# Substitutions at the interface between a nanobody and a BrnT family toxin

The target was a bacterial BrnT family toxin.

Target sequence: MPSHPRLDRLVWDDWNRDHLAKHAVLPEEAEEMVAGDPMVRQTSKDRLQVIGPNLTGRILPVVTGRVPNELGAYDVFSARPASRKERDMCRKLKGGSTP

Starting nanobody (VHH), numbered sequentially along the chain: QVQLVESGGGLVQAGGSLRLSCAASRRTSSIYIMAWFRQAPGKEREFVAKISWYDGTTTYGDSVKGRFTISRDKGKNTVYLQMDSLKPEDTAVYYCAAIFRDLTPGGYRLGIYWGQGTQVTVSS

This is the structural model for those sequences.
């Protein structure tokens, strides 16, 4: 059984693409990170915080919101490069948990 | 489900070249990204190269820049890795990886799909 709500698909529009671009994050990078078995924390009924590396190892914290009536679909509210502390945390966890 | 089939690995002398291929078997999937990773014994899996399927934009790991070239053939759903100027340090199992973007309802779950791997051994 999955250890978190299904996160099957990210939904993009011009607003969130532009918002991510302000932080020099491409939608592709967020898709890579989410595909890669990230750490997921549900912060409310409709919100997930998702963090992990993209394919090149760039650590990305991403905030998502559930799309109503579309199981597993999430809007992306924000994404940014990880802080040093977040990178250090992810590095410490990497060696013990990846299948 | 999707299967990724790698081929082209083998034994080669240092300074030599190999070309790896990876074909995606599922005709209904929309490839979004394909990538190569490698893993040497006792080491963590290392990013090698990726290609964004639609526009062909490529990214390389630092250890292979200038020596390896990733390319794709959209018509065959196949990604290639041309490996030149091979070094013993390139010895590893090379894994193909794919991310699909299926916009249809009930499409594939977002995730990384992995091949079985192909061995590359570079002798000195």
């Amino acid at each position: 059984m999955p250890s978190h709500p299904r996160l099957d698909r990210l939904v993009w529009d011009d607003w969130n693409r532009d918002h991510l671009a302000k932080h020099a994050v491409l939608p592709e990078e967020a898709e890579e990170m989410v595909a890669g078995d990230p750490m997921v924390r549900q912060t409310s009924k409709d919100r997930l915080q998702v963090i992990g590396p993209n394919l090149t190892g760039r650590i990305l914290p991403v905030v998502t919101g559930r799309v109503p009536n579309e199981l597993g679909a999430y809007d992306v509210f924000s994404a940014r490069p990880a802080s040093r502390k977040e990178r250090d945390m992810c590095r410490k966890l990497k060696g013990g948990s990846t299948p | 489900q999707v299967q990724l089939v790698e081929s082209g690995g083998g034994l080669v002398q240092a300074g030599g070249s190999l070309r790896l291929s990876c074909a995606a078997s599922r005709r209904t999937s929309s490839i979004y990204i394909m990538a190569w990773f490698r893993q040497a014994p006792g080491k963590e899996r290392e990013f090698v190269a990726k290609i964004s399927w639609y526009d062909g934009t490529t990214t390389y790991g630092d250890s292979v820049k200038g020596r390896f070239t990733i390319s794709r053939d959209k018509g065959k759903n196949t990604v290639y890795l041309q490996m030149d100027s091979l070094k013993p340090e390139d010895t590893a199992v090379y894994y193909c990886a794919a991310i699909f973007r299926d916009l249809t309802p009930g499409g594939y779950r977002l995730g990384i799909y992995w091949g079985q791997g192909t061995q590359v051994t570079v002798s000195s």

All structures and effects on binding were computed, and none has been tested experimentally.

## CDR3 and the surface around target A35

The first round introduced R109Y/I112V into CDR3 of the starting design, which served as the initial template. Computationally, this variant bound far less favourably and was discarded. In the template, binder R109 packed against target D8 and formed a salt bridge with it, while binder I112 lay against target A35 and G36 and shared a main-chain hydrogen bond with A35. The variant could not be placed reliably on the target. Removing the positive charge opposite D8 was a plausible cause, but the two substitutions were not separated.

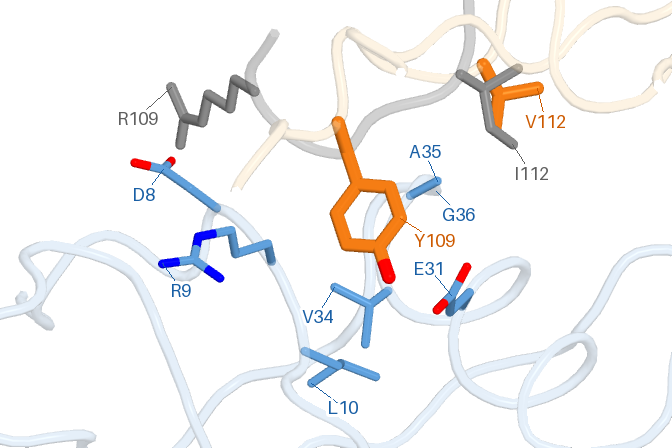
R109Y/I112V near target D8, A35 and G36, with the old side chains in grey, the new ones in orange and target residues in blue. Here and below, any dashes link polar atoms that lie close in one sampled model; the text follows the consensus of the predictions, so the two can differ.

Round 2 made the CDR3 substitution G111M, which, according to the model, probably enhanced recognition of the target. Methionine, like glycine, only grazed target A35, but the neighbouring binder residue L110 gained packing against target R9. Replacing a flexible glycine may therefore have acted through the conformation of the loop. The variant became the template.

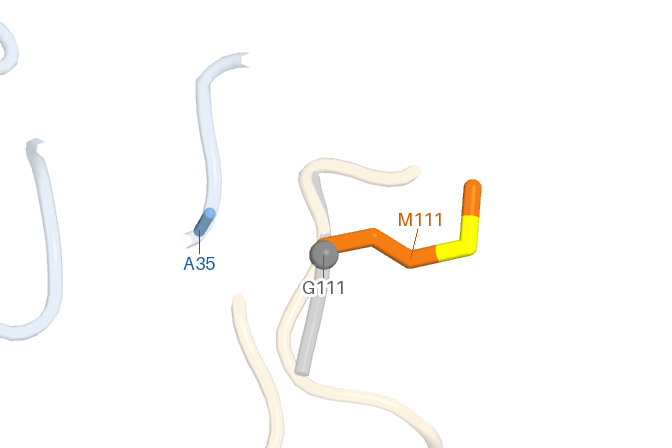
G111M beside target A35.

In round 3, the model suggested that I112R raised affinity, and the substitution was carried forward. Arginine reproduced the contacts of isoleucine, namely the main-chain hydrogen bond with target A35 and the packing against A35 and G36. The differences lay elsewhere. Binder Y32 gained a hydrogen bond to target E31, the backbone of binder G106 gained one to target R9, and binder I99 packed against target L55. Meanwhile, binder Y32, R109 and L110 lost packing against target E28, R6 and D8, respectively. A positive charge may have suited this largely acidic patch, although R112 formed no salt bridge.

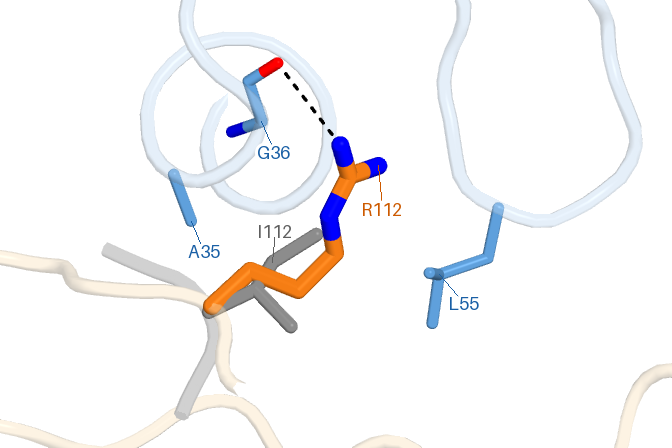
I112R with target A35, G36 and L55.

## CDR2 and the middle of CDR3

With T59Y in place in round 4, the binder was predicted to hold the target about as well as the template did. This CDR2 threonine had scarcely reached target T56, whereas the larger tyrosine packed against it. The added contact brought no evident benefit, and T59 was retained.

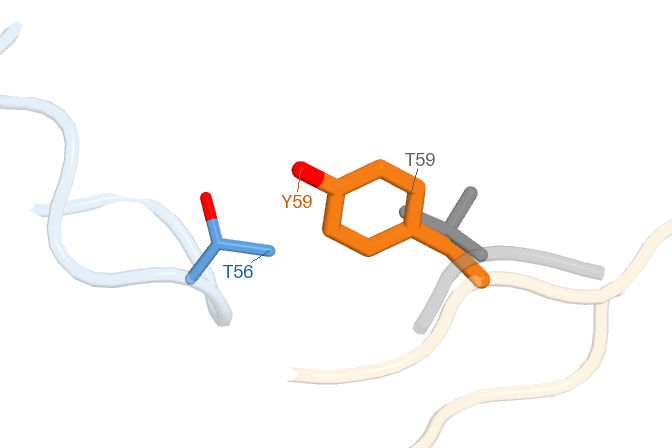
T59Y beside target T56.

Round 5 combined a CDR2 and a CDR3 substitution in S52N/M111T. The computed binding compared favourably with that of the template, which this variant replaced. Asparagine preserved the hydrogen bond that serine had made to target E28, and threonine remained as marginal to target A35 as methionine had been. These contacts did not explain the gain, and neither substitution could be credited alone. The result did indicate that position 111 had no need of a long hydrophobic side chain.

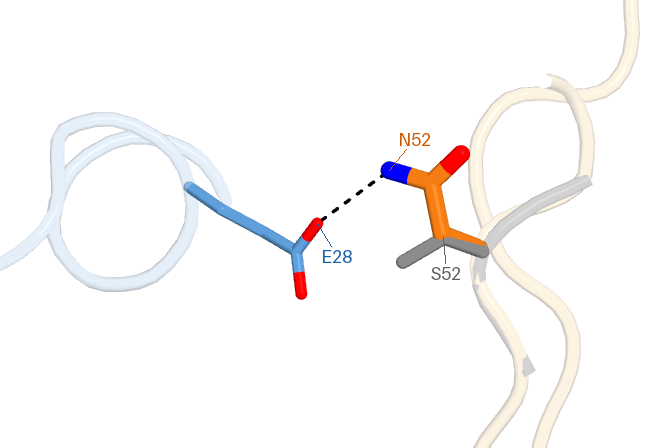
S52N beside target E28.

The CDR3 substitution of round 6, Y108F, probably left recognition intact in the model, and it was not adopted. Both aromatic rings rested against target R9, which suggested that the tyrosine hydroxyl contributed little.

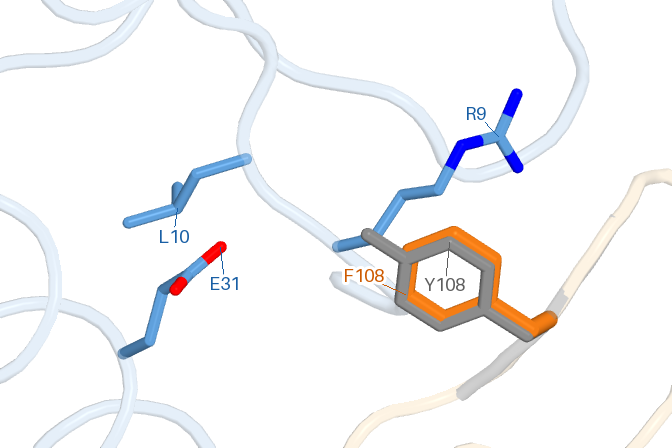
Y108F with target R9, L10 and E31.

In round 7, N52R/R109H left the predicted affinity far lower than before, and the template stood. Binder R52 formed a salt bridge with target E28 in place of the earlier hydrogen bond. Binder H109 still lay against target D8 but lost the salt bridge, as expected of a shorter, mostly neutral side chain, and the close approach of like charges at target R6 also disappeared. Elsewhere, binder Y108 gained a hydrogen bond to target E31, and binder K50 lost its packing against target L55. The broken ion pair with D8 may have outweighed the gains, although a cost from the bulkier R52 could not be excluded.

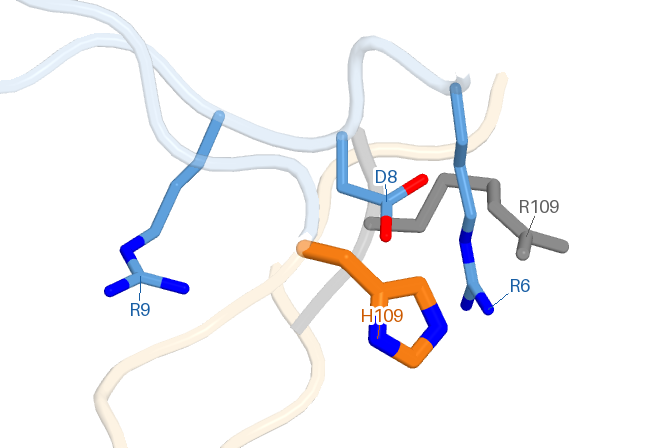
R109H with target R6, D8 and R9.

## CDR3 between target G36 and R9

Round 8 introduced R112Y, with which the binder was expected to bind less well, so arginine was kept. Tyrosine maintained the packing against target A35 and G36 and also reached target L55, but the main-chain hydrogen bond with A35 was lost. Both isoleucine and arginine had supported that bond. Accommodating the ring may have displaced the backbone at a cost that the extra packing did not repay.

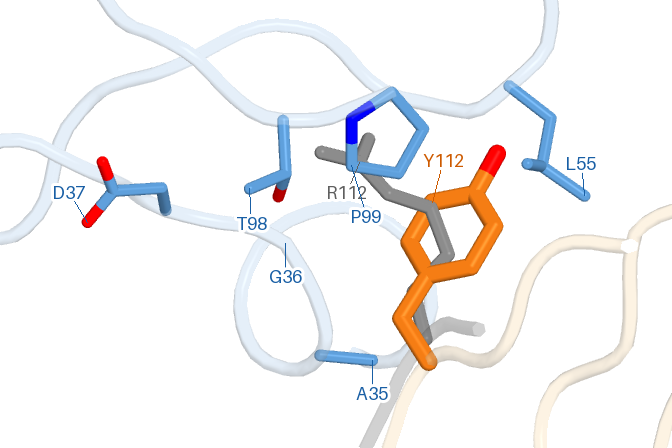
R112Y among target residues including A35, G36, D37 and L55.

Computationally, the binder carrying L110V in round 9 bound less favourably than the template and was set aside. Leucine had packed against target E31 and A35. Valine kept the A35 contact and the main-chain hydrogen bond with target D8, but lay against target R9 instead of E31. The hydrogen bond from binder Y32 to E31 also disappeared, suggesting that the longer reach of leucine helped to organise the contacts around this glutamate.

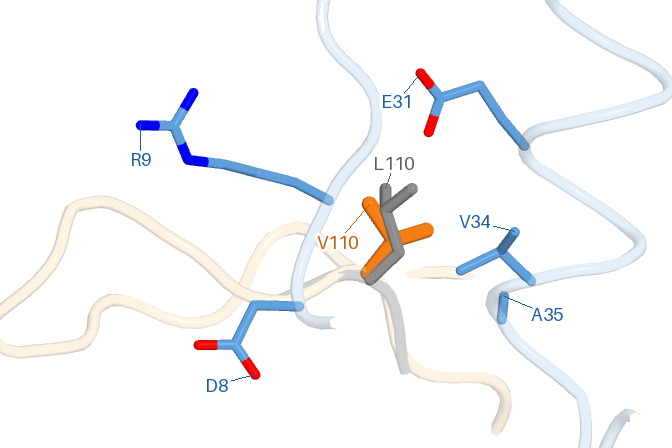
L110V with target D8, R9, E31, V34 and A35.

According to the model, G107E in round 10 probably impaired recognition, and glycine was retained. Glycine had only brushed target R9, and glutamate found no stable partner despite that nearby positive charge. The backbone of binder G106 lost its hydrogen bond to R9, while binder R101 gained a salt bridge with target E31. The loop may have relied on a conformation more accessible to glycine.

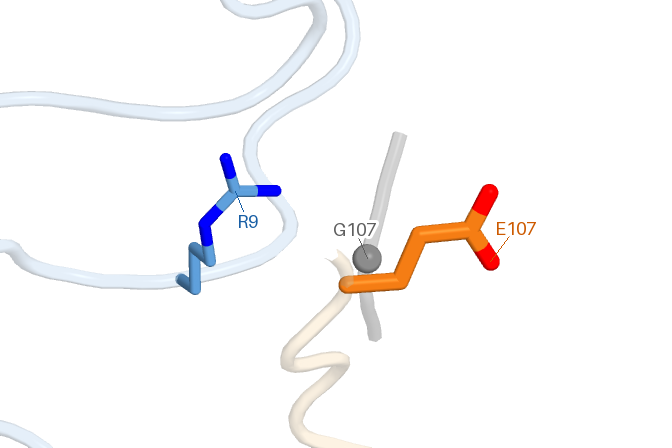
G107E near target R9.

## CDR1, CDR3 and the acidic target helix

Round 11 paired a CDR1 and a CDR3 substitution in Y32I/L110E. The model suggested a much lower affinity, and neither was kept. In the template, binder Y32 and L110 both packed against target E31, with the tyrosine also hydrogen-bonding to it. No dependable binding mode emerged for the variant. Isoleucine lacks a side-chain hydrogen-bond donor, and glutamate at 110 would bring negative charge close to target D8 and E31, so either change could have been responsible.

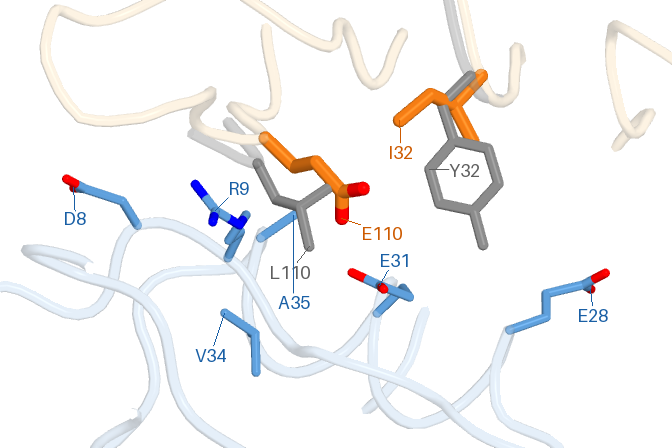
Y32I/L110E with target residues including D8, E28, E31 and A35.

With I33R in CDR1, the binder of round 12 was predicted to bind far worse and was rejected. Isoleucine had packed against E28 and E32 on the target helix. Arginine instead formed a salt bridge with E32 and reached target L55, while binder K50 lost its salt bridge with E28. Binder R112 also lost packing against target A35 and gained a hydrogen bond to the backbone of target G36. Because K50 already paired with both glutamates, a second cation probably disturbed an arrangement that the compact isoleucine had complemented.

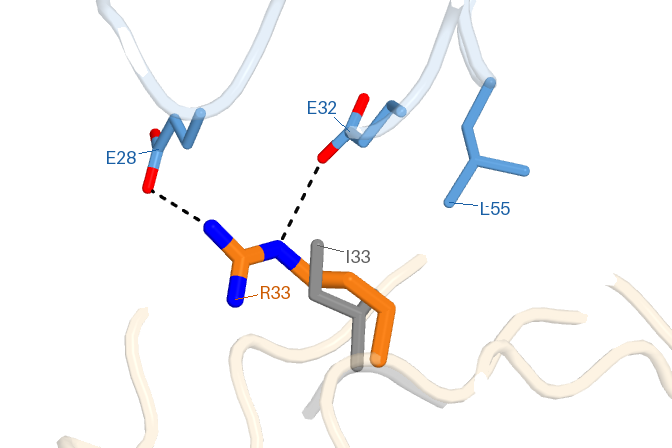
I33R with target E28, E32 and L55.

In round 13, the binder carrying Y32S compared unfavourably with the template in computed binding, and tyrosine stayed. Serine made no persistent contact with the target, forfeiting both the hydrogen bond and the packing at target E31. A hydroxyl alone was apparently insufficient without the ring that carried it to the helix.

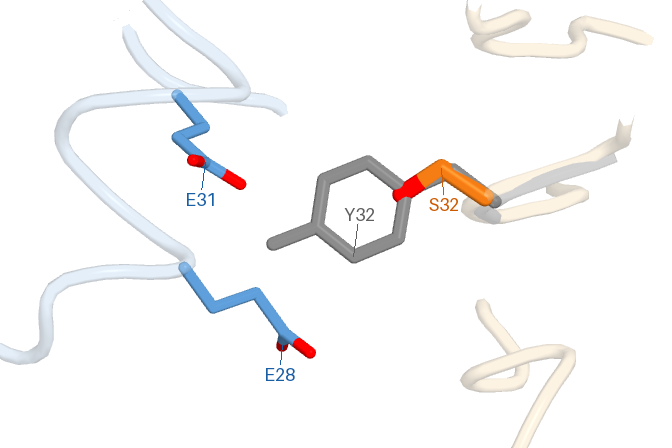
Y32S with target E28 and E31.

## The binder loops and the target segment from R6 to R9

Round 14 reversed a CDR3 charge with R109E, which in the model probably impaired recognition severely and was not retained. Glutamate formed a salt bridge with target R6 and still packed against target D8, but now confronted that aspartate with a like charge. Binder R101 gained a salt bridge with target E31, while binder K50 and R112 lost packing against target L55 and G36, respectively. As a single substitution, this gave the clearest indication that complementing D8 mattered more at position 109 than complementing R6.

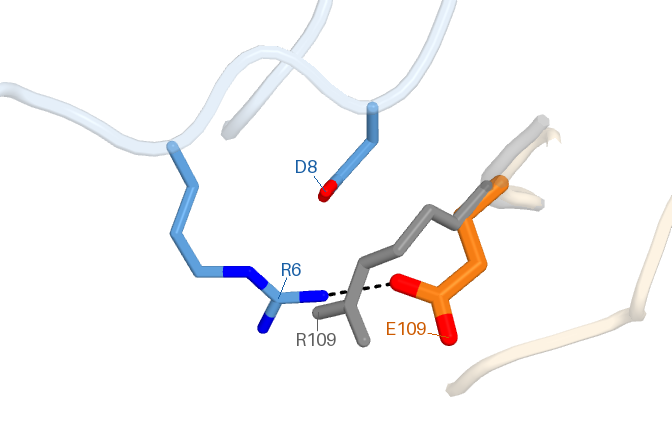
R109E with target R6 and D8.

The model suggested that G106Y/L110V, in round 15, lowered affinity, so the template was unchanged. Binder Y106 packed against target L71 but lacked the backbone hydrogen bond to target R9. Valine behaved as in round 9, exchanging target E31 for R9, and binder Y32 again lost its hydrogen bond to E31. L110V alone could have accounted for the decline, which the new L71 contact did not overcome.

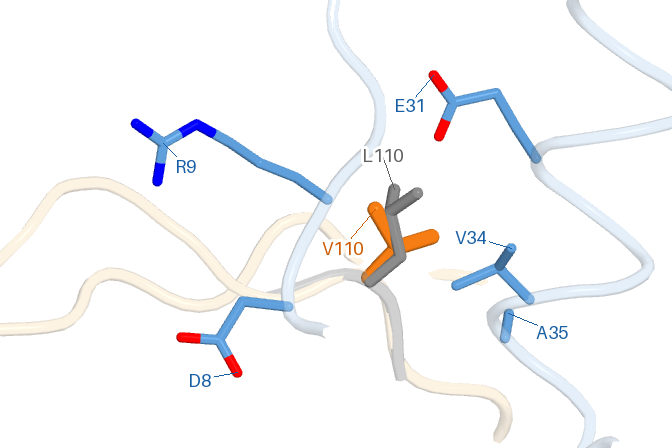
L110V amid target D8, R9, E31, V34 and A35.

With I33Y/L110Y in round 16, the binder was expected to bind much more weakly, and the pair was discarded. The substitutions replaced two aliphatic side chains that fitted against the target helix, I33 at target E28 and E32 and L110 at target E31 and A35. Tyrosine may have been too bulky at either site, but the modelled complex was too uncertain to show which, if either, was crowded.

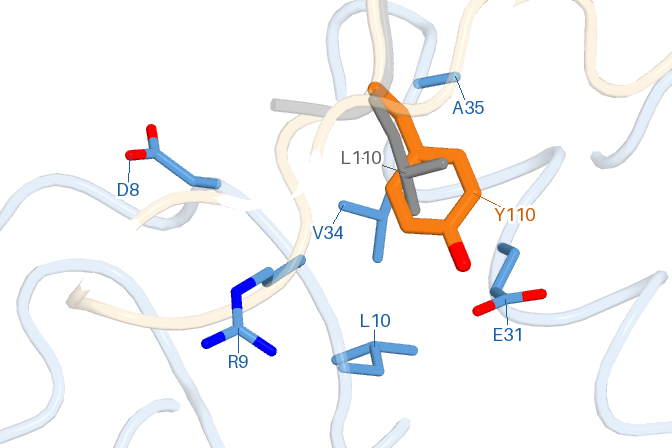
L110Y, with the variant superimposed on the pose of the template, near target D8, R9, E31 and A35.

Round 17 introduced Y108P, whose computed binding was far less favourable than that of the template, and it was not carried forward. Proline lost the packing against target R9 and made no lasting contact of its own, and binder G106 lost its hydrogen bond to R9. New packing of binder L110 against target R9 and V34, and a salt bridge from binder R101 to target E31, did not compensate. Since phenylalanine had been tolerated, the likely causes were the missing aromatic ring, the backbone constraint of proline, or both.

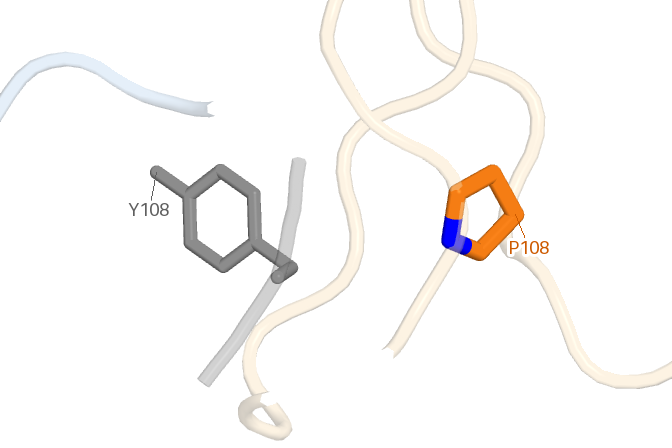
Y108P, with the earlier binder superimposed on the new pose and no target residue near enough to be drawn.

In round 18, G106V probably left recognition unchanged according to the model, and the template kept its glycine. Valine made only glancing contact with target R9 and L71, and the backbone hydrogen bond to R9 was absent. That bond thus appeared dispensable, and its loss alone was unlikely to explain rounds 10 and 17.

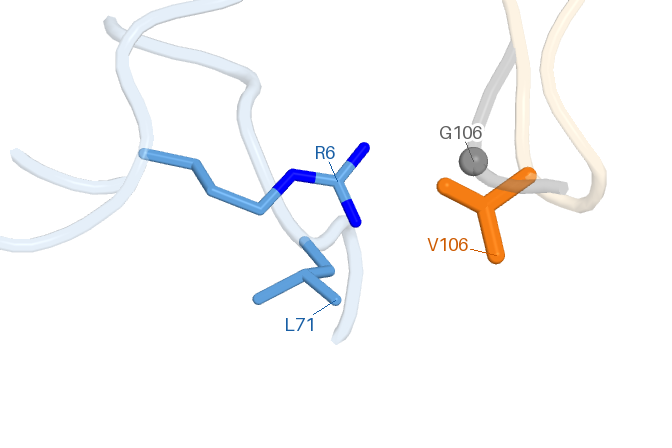
G106V with target R6 and L71.

In round 19, Y32Q/R109A left the modelled affinity far below that of the template and was rejected. Glutamine removed the ring that had lain against target E31, and alanine removed the charge that had paired with target D8. The variant had no well-defined position on the target. The result agreed with the single substitutions at both sites, although their shares could not be apportioned.

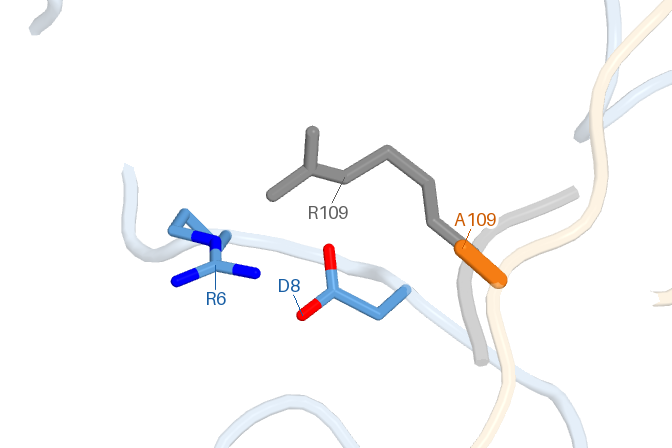
R109A with target R6 and D8.

## The interface as a whole

The best design was the template established in round 5. It carried S52N/M111T on top of G111M and I112R, a net change of S52N/G111T/I112R, and was predicted to bind far better than the starting nanobody, with a confidently modelled interface.

Final sequence: QVQLVESGGGLVQAGGSLRLSCAASRRTSSIYIMAWFRQAPGKEREFVAKINWYDGTTTYGDSVKGRFTISRDKGKNTVYLQMDSLKPEDTAVYYCAAIFRDLTPGGYRLTRYWGQGTQVTVSS

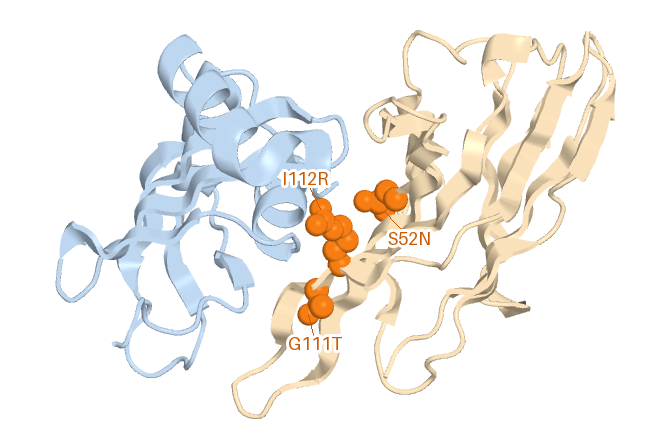
The final complex, with the target in pale blue, the binder in pale orange and the side chains of S52N/G111T/I112R as orange spheres.

The predictions favoured a CDR3 held to the target by main-chain hydrogen bonds from binder 110 to target D8 and from binder 112 to target A35. Within that loop they favoured an aromatic ring at 108 against target R9, arginine at 109 to pair with D8, and leucine at 110 to span target E31 and A35. Arginine was the best residue tried at 112, and glycine was preferred to glutamate at 107. Methionine and threonine at 111 both appeared in improved designs despite minimal contact.

Along the acidic helix, the preferred binder had tyrosine at 32 for target E31, a compact hydrophobic isoleucine at 33, lysine at 50 bridging target E28 and E32, and a small hydrogen-bond donor at 52. Binder F37, F47 and I99 supplied hydrophobic packing around target L55, although these, like K50, were never varied. Positions 59 and 106 each tolerated a larger residue without benefit.

The predictions disfavoured removing or reversing the charge at 109, shortening the side chains at 32 or 110, and introducing proline at 108, tyrosine at 112 or arginine at 33. New salt bridges and extra packing did not improve predicted binding where they came at the expense of these central contacts.